# Reading an antibody interface on a YajQ family protein

The target, a YajQ family cyclic di-GMP-binding protein: MDMPSFDVVSELDKHEVTNAVENAVKELDRRYDLKGKGSFEFKEKELTVNLTAEAEFQLEAMIDILKLALVKRKIDVQCLEVKDAFASGKVMKQEATLKEGIDKELAKKIVAHIK

The starting antibody Fv: VH: QVQLVQSGAEVKKPGSSVKVSCKASGGDILFYALSWVRQAPGQGLEWMGWIIPSSGRTNYAQKFQGRVIITADESSNTAYMELNSLKSEDTAVYYCAKLPSSSSSSSKKKSNRGLDIWGQGTMVTVSS VL: DIVLTQTPLSLPVSLGDQASISCRSSQSDFNGFTFTTLHWYLQKPGQSPKLLIYKISNRASGVPDRFSGSGSGTDFTLKISRVEAEDLGVYFCSQTTTSQITTFGAGTKLELK

The predicted pose of the binder on its target:
Amino acid sequence: MDMPSFDVVSELDKHEVTNAVENAVKELDRRYDLKGKGSFEFKEKELTVNLTAEAEFQLEAMIDILKLALVKRKIDVQCLEVKDAFASGKVMKQEATLKEGIDKELAKKIVAHIK
Amino acid sequence: QVQLVQSGAEVKKPGSSVKVSCKASGGDILFYALSWVRQAPGQGLEWMGWIIPSSGRTNYAQKFQGRVIITADESSNTAYMELNSLKSEDTAVYYCAKLPSSSSSSSKKKSNRGLDIWGQGTMVTVSS
Amino acid sequence: DIVLTQTPLSLPVSLGDQASISCRSSQSDFNGFTFTTLHWYLQKPGQSPKLLIYKISNRASGVPDRFSGSGSGTDFTLKISRVEAEDLGVYFCSQTTTSQITTFGAGTKLELK
Repeated sequence: MDMPSFDVVSELDKHEVTNAVENAVKELDRRYDLKGKGSFEFKEKELTVNLTAEAEFQLEAMIDILKLALVKRKIDVQCLEVKDAFASGKVMKQEATLKEGIDKELAKKIVAHIK
Repeated sequence: QVQLVQSGAEVKKPGSSVKVSCKASGGDILFYALSWVRQAPGQGLEWMGWIIPSSGRTNYAQKFQGRVIITADESSNTAYMELNSLKSEDTAVYYCAKLPSSSSSSSKKKSNRGLDIWGQGTMVTVSS
Repeated sequence: DIVLTQTPLSLPVSLGDQASISCRSSQSDFNGFTFTTLHWYLQKPGQSPKLLIYKISNRASGVPDRFSGSGSGTDFTLKISRVEAEDLGVYFCSQTTTSQITTFGAGTKLELK
């Protein structure tokens, strides 16, 4: 309690994340190969960005766009967890989650070891 | 392990059109860009454009805009490249090619890995 | 449009020689939100091109470790530490955007003296 973990200093500013996602949407709309077919959906409570596109390479480009937008807002992209892309009907989908501090699964393992 | 098998060689007269097919087997290509690349005899590689077969979206190289039509048929897992108003300088081998499939959740760098699957090529000869 | 300039266009070698092929791009590998990456292909006589190196320095599956790629910005190099007969052919550099717009260099023919 008294000593903050080093992960407290890496807490995410949700407003800066929202701004980064908005800038990523603007870049998405500029790209001919993505415009009108790709989308970012930011779930602020979960710190999760849902990506939808027509093809896997488009999702990869969108992840790069998102990462650059985060970097420009001084958000550490190492905290971005990108799950595997998957097909859903006629579209490709992908989920990217920003972690706040220590991974919850890792934290559970640490607590278990103390017991 | 997608494999791309192309249609056979063609001989065409100037002013006509050619349509080359590229059939995928061993996996589908619906959600990947499928590129067409040509090579005139003794010359280098020239990218023509791509299609996303699932949506039909295309992107053409400027040089071929207005002369090339790239299409795909989802049911047969086949893409097509049609080149119109043929000239003798269109004599070339035409290849289809695609990106590698992303098949795992690995953190390894998989994006933009180049064209790793190529068809065998289709010779198109334009002569009178 | 990106222009790739390969040098030399012809590279005569003896088997066992080290070979070095240069590729220079008219644009850097980063331009705003658009990234480009450089790849190398080998086309042996009578065959389709085959991916050799992707993303500057990564060997494609089955490519021997005598092949290496390096470079940054606009200048890139492919090296072969000891040329073998199976390495003969035409080498193309290629630059591909994240939207899969692709450009090829003119090629470098690696051939026996």

The site centers on target E54 through A61, where a loop runs into a helix and F57 sits among acidic residues. Flanking it are the target's R31–K37 loop and a patch formed by A87, K90, V91 and M92.

All structures and binding outcomes here are computed, and none has been checked by measurement. Numbering is sequential along each chain. Each candidate is built on the baseline, the best design so far.

## The third loops and the target's aspartates

Heavy-chain S104 grazes target D84, light-chain F30 rests on target L68, and light-chain S99 lies against target D33. What is the expected effect of combining S104->N, F30->P and S99->E?

Result: Binding is expected to fall sharply, so the baseline stays. No reliable pose emerges. Glutamate may repel D33, and proline removes an aromatic contact while constraining its loop, but the effects cannot be separated.

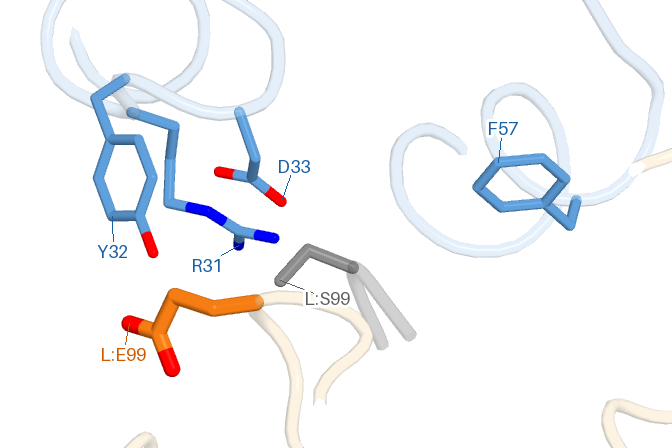
Light-chain S99->E near target R31, Y32, D33 and F57, with the old side chain gray, the new one orange and the target blue. The close-ups each come from a single predicted structure, whose polar contacts are dashed; the description keeps to bonds found in a majority of the models.

Heavy-chain S105 also brushes target D84. How does binding shift, if at all, with S105->N?

Result: Predicted binding stays about level, and the change is dropped. Asparagine finds no lasting contact, suggesting this position contributes little.

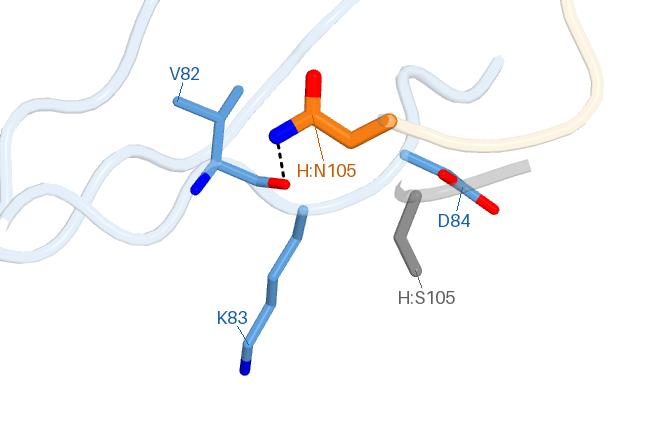
Heavy-chain S105->N near target V82, K83 and D84, with the old binder laid onto the new pose.

## Around the target's R31–K37 loop

Heavy-chain R57 forms a salt bridge with target E54 and hydrogen-bonds to the backbone of target Y32 and K35. It also presses against target K37, another positive charge. Is R57->S an improvement?

Result: Yes, a predicted improvement, and it becomes the baseline. Serine hydrogen-bonds to both K37 and E54. Elsewhere, heavy-chain S102 gains a backbone hydrogen bond to target E56, heavy-chain Y32 loses its bond to E56, and light-chain F35 leaves target L68. Relieving the repulsion with K37 probably outweighs losing the salt bridge.

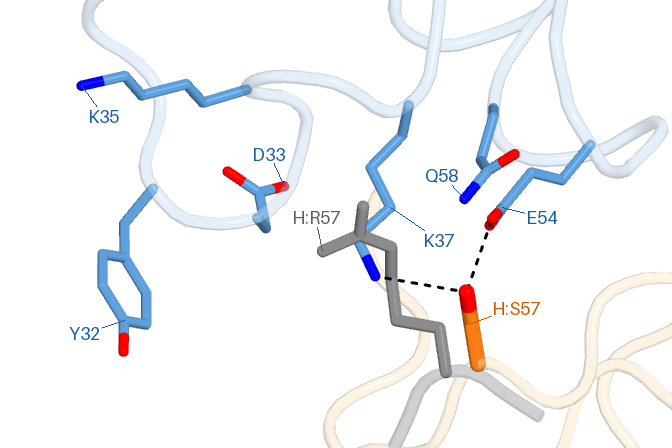
Heavy-chain R57->S among target Y32, D33, K35, K37, E54 and Q58.

In this baseline, light-chain S99 both touches and hydrogen-bonds to target D33. Would you regret ordering S99->A?

Result: No, modelled binding improves, and the change is kept. Alanine still sits against D33, without the hydrogen bond. The contacts don't explain the gain, though a surface hydrogen bond may barely repay the cost of displacing water.

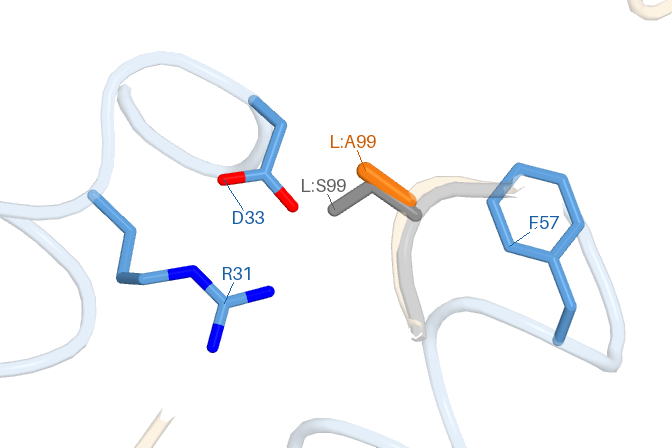
Light-chain S99->A beside target R31, D33 and F57.

## Along the target's central helix

Heavy-chain S111 hydrogen-bonds to target E60. What should we expect from S111->H?

Result: Essentially no effect on binding is expected, so serine stays. Histidine leans against E60 instead, apparently an even trade for the hydrogen bond.

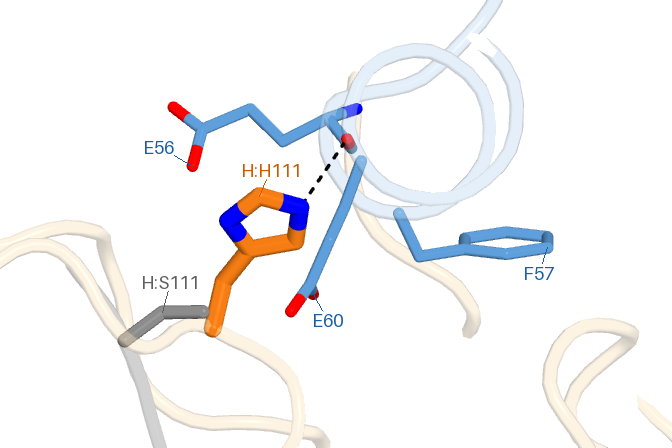
Heavy-chain S111->H near target E56, F57 and E60.

Heavy-chain Y32 now simply rests against target E56. Which way, if any, does Y32->Q move binding?

Result: Predicted binding moves upward, giving a new baseline. Glutamine keeps the E56 contact, touches target F57 and hydrogen-bonds to that residue's backbone. Its flexible amide likely reaches a partner that the rigid tyrosine could not.

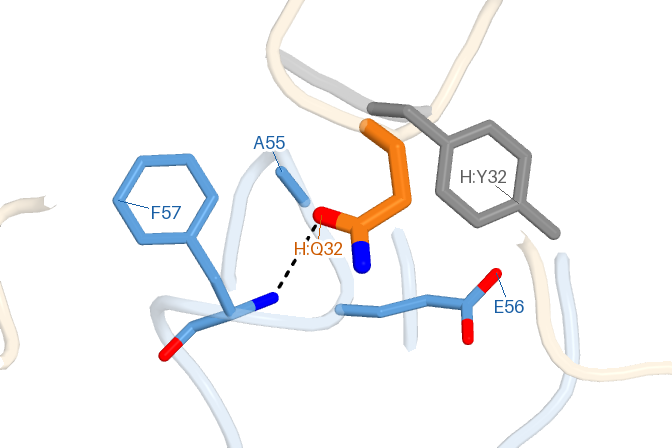
Heavy-chain Y32->Q beside target A55, E56 and F57.

## The hydrophobic contacts and the neighboring heavy-chain loop

Heavy-chain F31 nestles against target A87, K90, V91 and M92, while its backbone hydrogen-bonds to that of target E56. Heavy-chain I52 covers target E54, A55 and F57, and heavy-chain S106 skims target D84. Do F31->Y, I52->L and S106->M together improve binding?

Result: No, the prediction is a large regression, and all three are discarded. Tyrosine keeps the backbone bond and adds a hydrogen bond to the target G89 backbone, but loses V91. Leucine retains isoleucine's partners, methionine makes no stable contact, and heavy-chain S54 gains a bond to the target E54 backbone.

The added hydroxyl may suit the greasy patch poorly, or leucine's different branching may fit less well. No single change can be blamed.

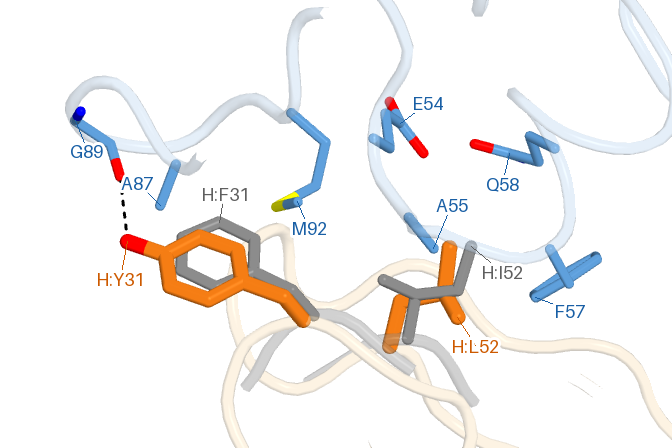
Heavy-chain F31->Y and I52->L with target E54, A55, F57, Q58, A87, G89 and M92.

Heavy-chain S101 only just reaches target E56. Is S101->T a change you would regret?

Result: Not really; computed binding is about the same, and the baseline holds. Threonine is equally marginal at E56, so its extra methyl seems to add little. Light-chain F30 picks up a contact with target L68, with no evident benefit.

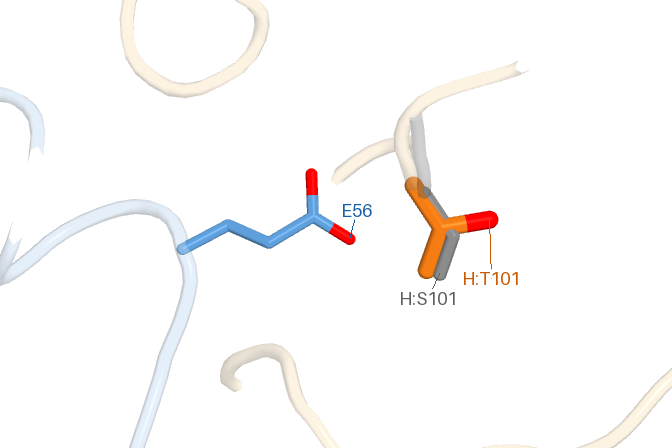
Heavy-chain S101->T next to target E56.

Heavy-chain F31 occupies the target's A87–M92 patch, I52 covers target E54, A55 and F57, and S101 skirts target E56. What is the expected effect of F31->N, I52->R and S101->T together?

Result: Binding is expected to drop steeply, and nothing is kept. The complex has no dependable pose. Since S101->T is neutral alone, suspicion falls on the other two, which replace hydrophobic packing with a small polar side chain and a long charged one. Either or both could be responsible.

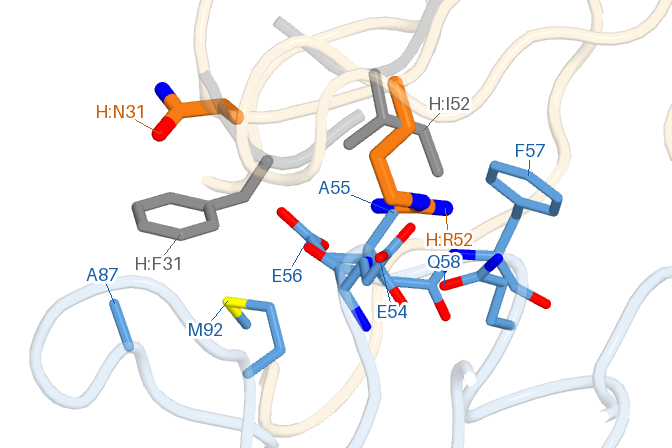
Heavy-chain I52->R and F31->N near target E54, A55, E56, F57, Q58, A87 and M92, with the variant laid onto the earlier design's pose.

Heavy-chain S104 has no persistent target contact in this baseline. Does binding shift with S104->G?

Result: There is no real predicted shift, so serine remains. Glycine makes no stable contact either. Heavy-chain K110 gains a backbone hydrogen bond to target E60, while heavy-chain Q32 and L99 lose their packing against target E56 and F57, respectively. These small rearrangements may cancel.

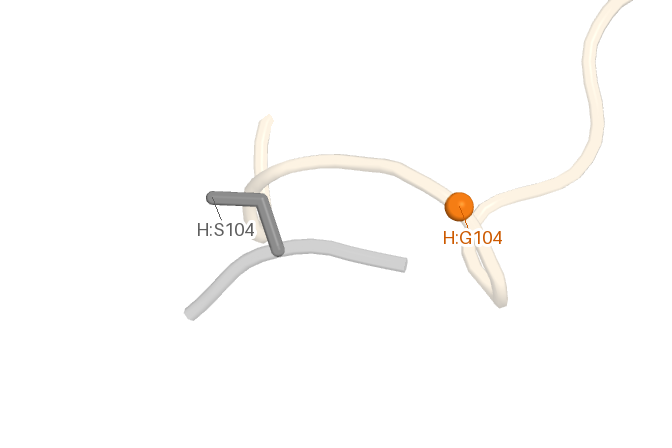
Heavy-chain S104->G, with the old binder laid onto the new pose and no target residue close enough to draw.

Back at the target's A87, K90, V91 and M92, heavy-chain F31 touches all four. Is F31->L an improvement?

Result: No; modelled binding is neither better nor worse, and phenylalanine stays. Leucine keeps all four partners and the backbone bond to target E56. The patch appears to need hydrophobic bulk, but not necessarily a ring.

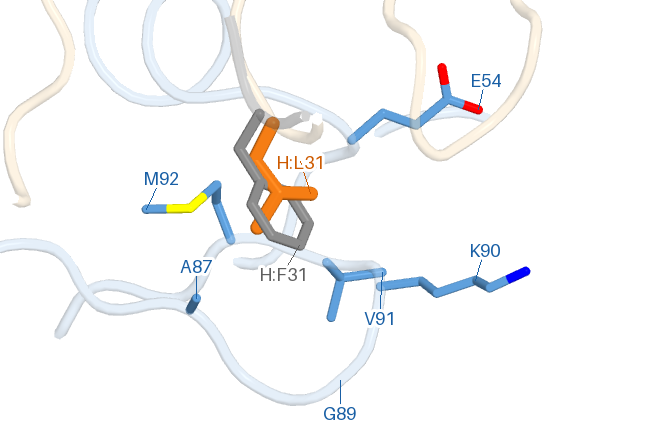
Heavy-chain F31->L against target E54, A87, G89, K90, V91 and M92.

## The rim near target K37 and the acidic face

Heavy-chain S57 hydrogen-bonds to target K37 and E54. Would ordering S57->N be cause for regret?

Result: Not really, as predicted binding barely moves, and the baseline stands. Asparagine bonds to and rests against E54 but gives up K37. Like serine, it is uncharged, which may matter more than the exact hydrogen bonds.

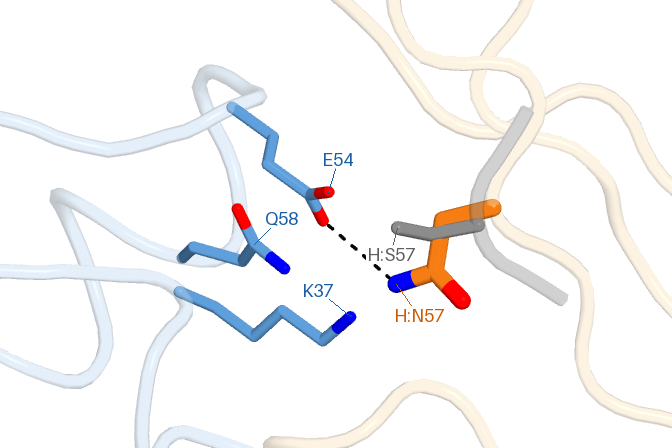
Heavy-chain S57->N near target K37, E54 and Q58.

While heavy-chain S57 links target K37 and E54, heavy-chain S105 and N112 make only glancing contact with target D84 and E60, respectively. What should we expect from S57->F, S105->T and N112->G together?

Result: Binding is expected to strengthen, and all three enter the baseline. Phenylalanine trades serine's hydrogen bonds for packing against target Y32, D33 and K37. Glycine's backbone hydrogen-bonds to E60, while threonine has no lasting contact. Heavy-chain T58 adds a backbone bond to target Y32, heavy-chain N59 settles against that same tyrosine, and heavy-chain S111 packs against E60.

The ring may cover the target loop without bringing back a positive charge, and glycine may let its own loop approach E60. Neither is tested alone, so the credit belongs to the set.

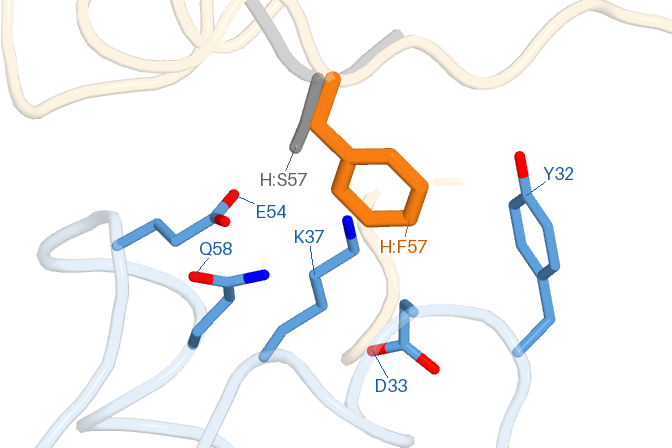
Heavy-chain S57->F among target Y32, D33, K37, E54 and Q58.

Heavy-chain S101 still sits at the fringe of target E56. How does binding respond to S101->G?

Result: Computed binding holds about steady, and the change is not adopted. Glycine grazes E56 just as serine and threonine do, suggesting that this side chain matters little.

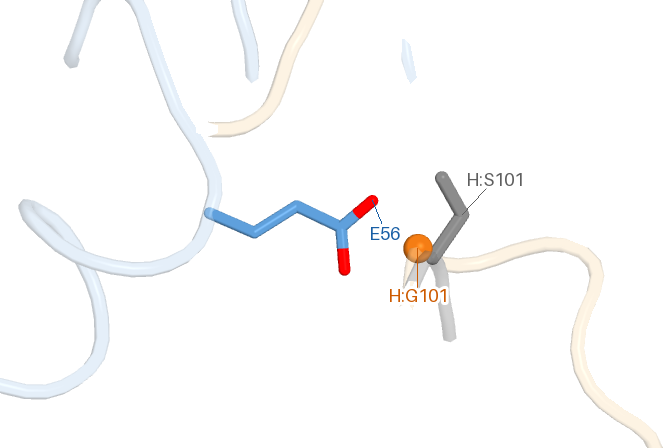
Heavy-chain S101->G next to target E56.

## The whole interface

The best design carries heavy-chain Y32->Q, R57->F (by way of serine), S105->T and N112->G, plus light-chain S99->A. Its interface is modelled with confidence, and its predicted binding is far better than that of the start.

Its sequence: VH: QVQLVQSGAEVKKPGSSVKVSCKASGGDILFQALSWVRQAPGQGLEWMGWIIPSSGFTNYAQKFQGRVIITADESSNTAYMELNSLKSEDTAVYYCAKLPSSSSTSSKKKSGRGLDIWGQGTMVTVSS VL: DIVLTQTPLSLPVSLGDQASISCRSSQSDFNGFTFTTLHWYLQKPGQSPKLLIYKISNRASGVPDRFSGSGSGTDFTLKISRVEAEDLGVYFCSQTTTAQITTFGAGTKLELK

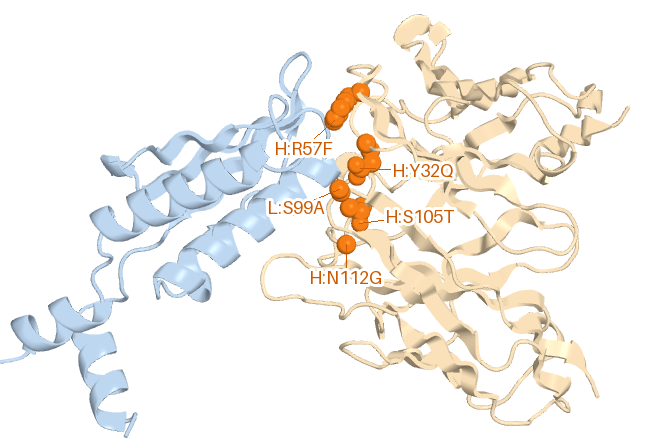
The final complex, with the target pale blue, the binder pale orange and side chains that differ from the start shown as orange spheres.

So what does this target want? The predictions favor a hydrophobic core, with phenylalanine or leucine at heavy-chain 31 on the target's A87–M92 patch. Target F57 is surrounded by heavy-chain A33, W50, I52 and L99 and light-chain Q100, and its backbone offers a hydrogen bond to glutamine at heavy-chain 32.

Around that core, the favored design meets target E54, E56 and E60 with hydrogen bonds from heavy-chain S55, S102 and the G112 backbone. Salt bridges join heavy-chain E74 to target K90 and heavy-chain K110 to target D84, though neither is tested. Heavy-chain 57 does better uncharged, with phenylalanine in the best combination, and light-chain 99 favors alanine over serine.

The predictions argue against a positive charge beside target K37. More tentatively, since the evidence comes from combined changes, they discourage an acid beside target D33 and polar replacements at heavy-chain 31 or 52. The single changes tried at heavy-chain 101, 104, 105 and 111 offer little predicted gain.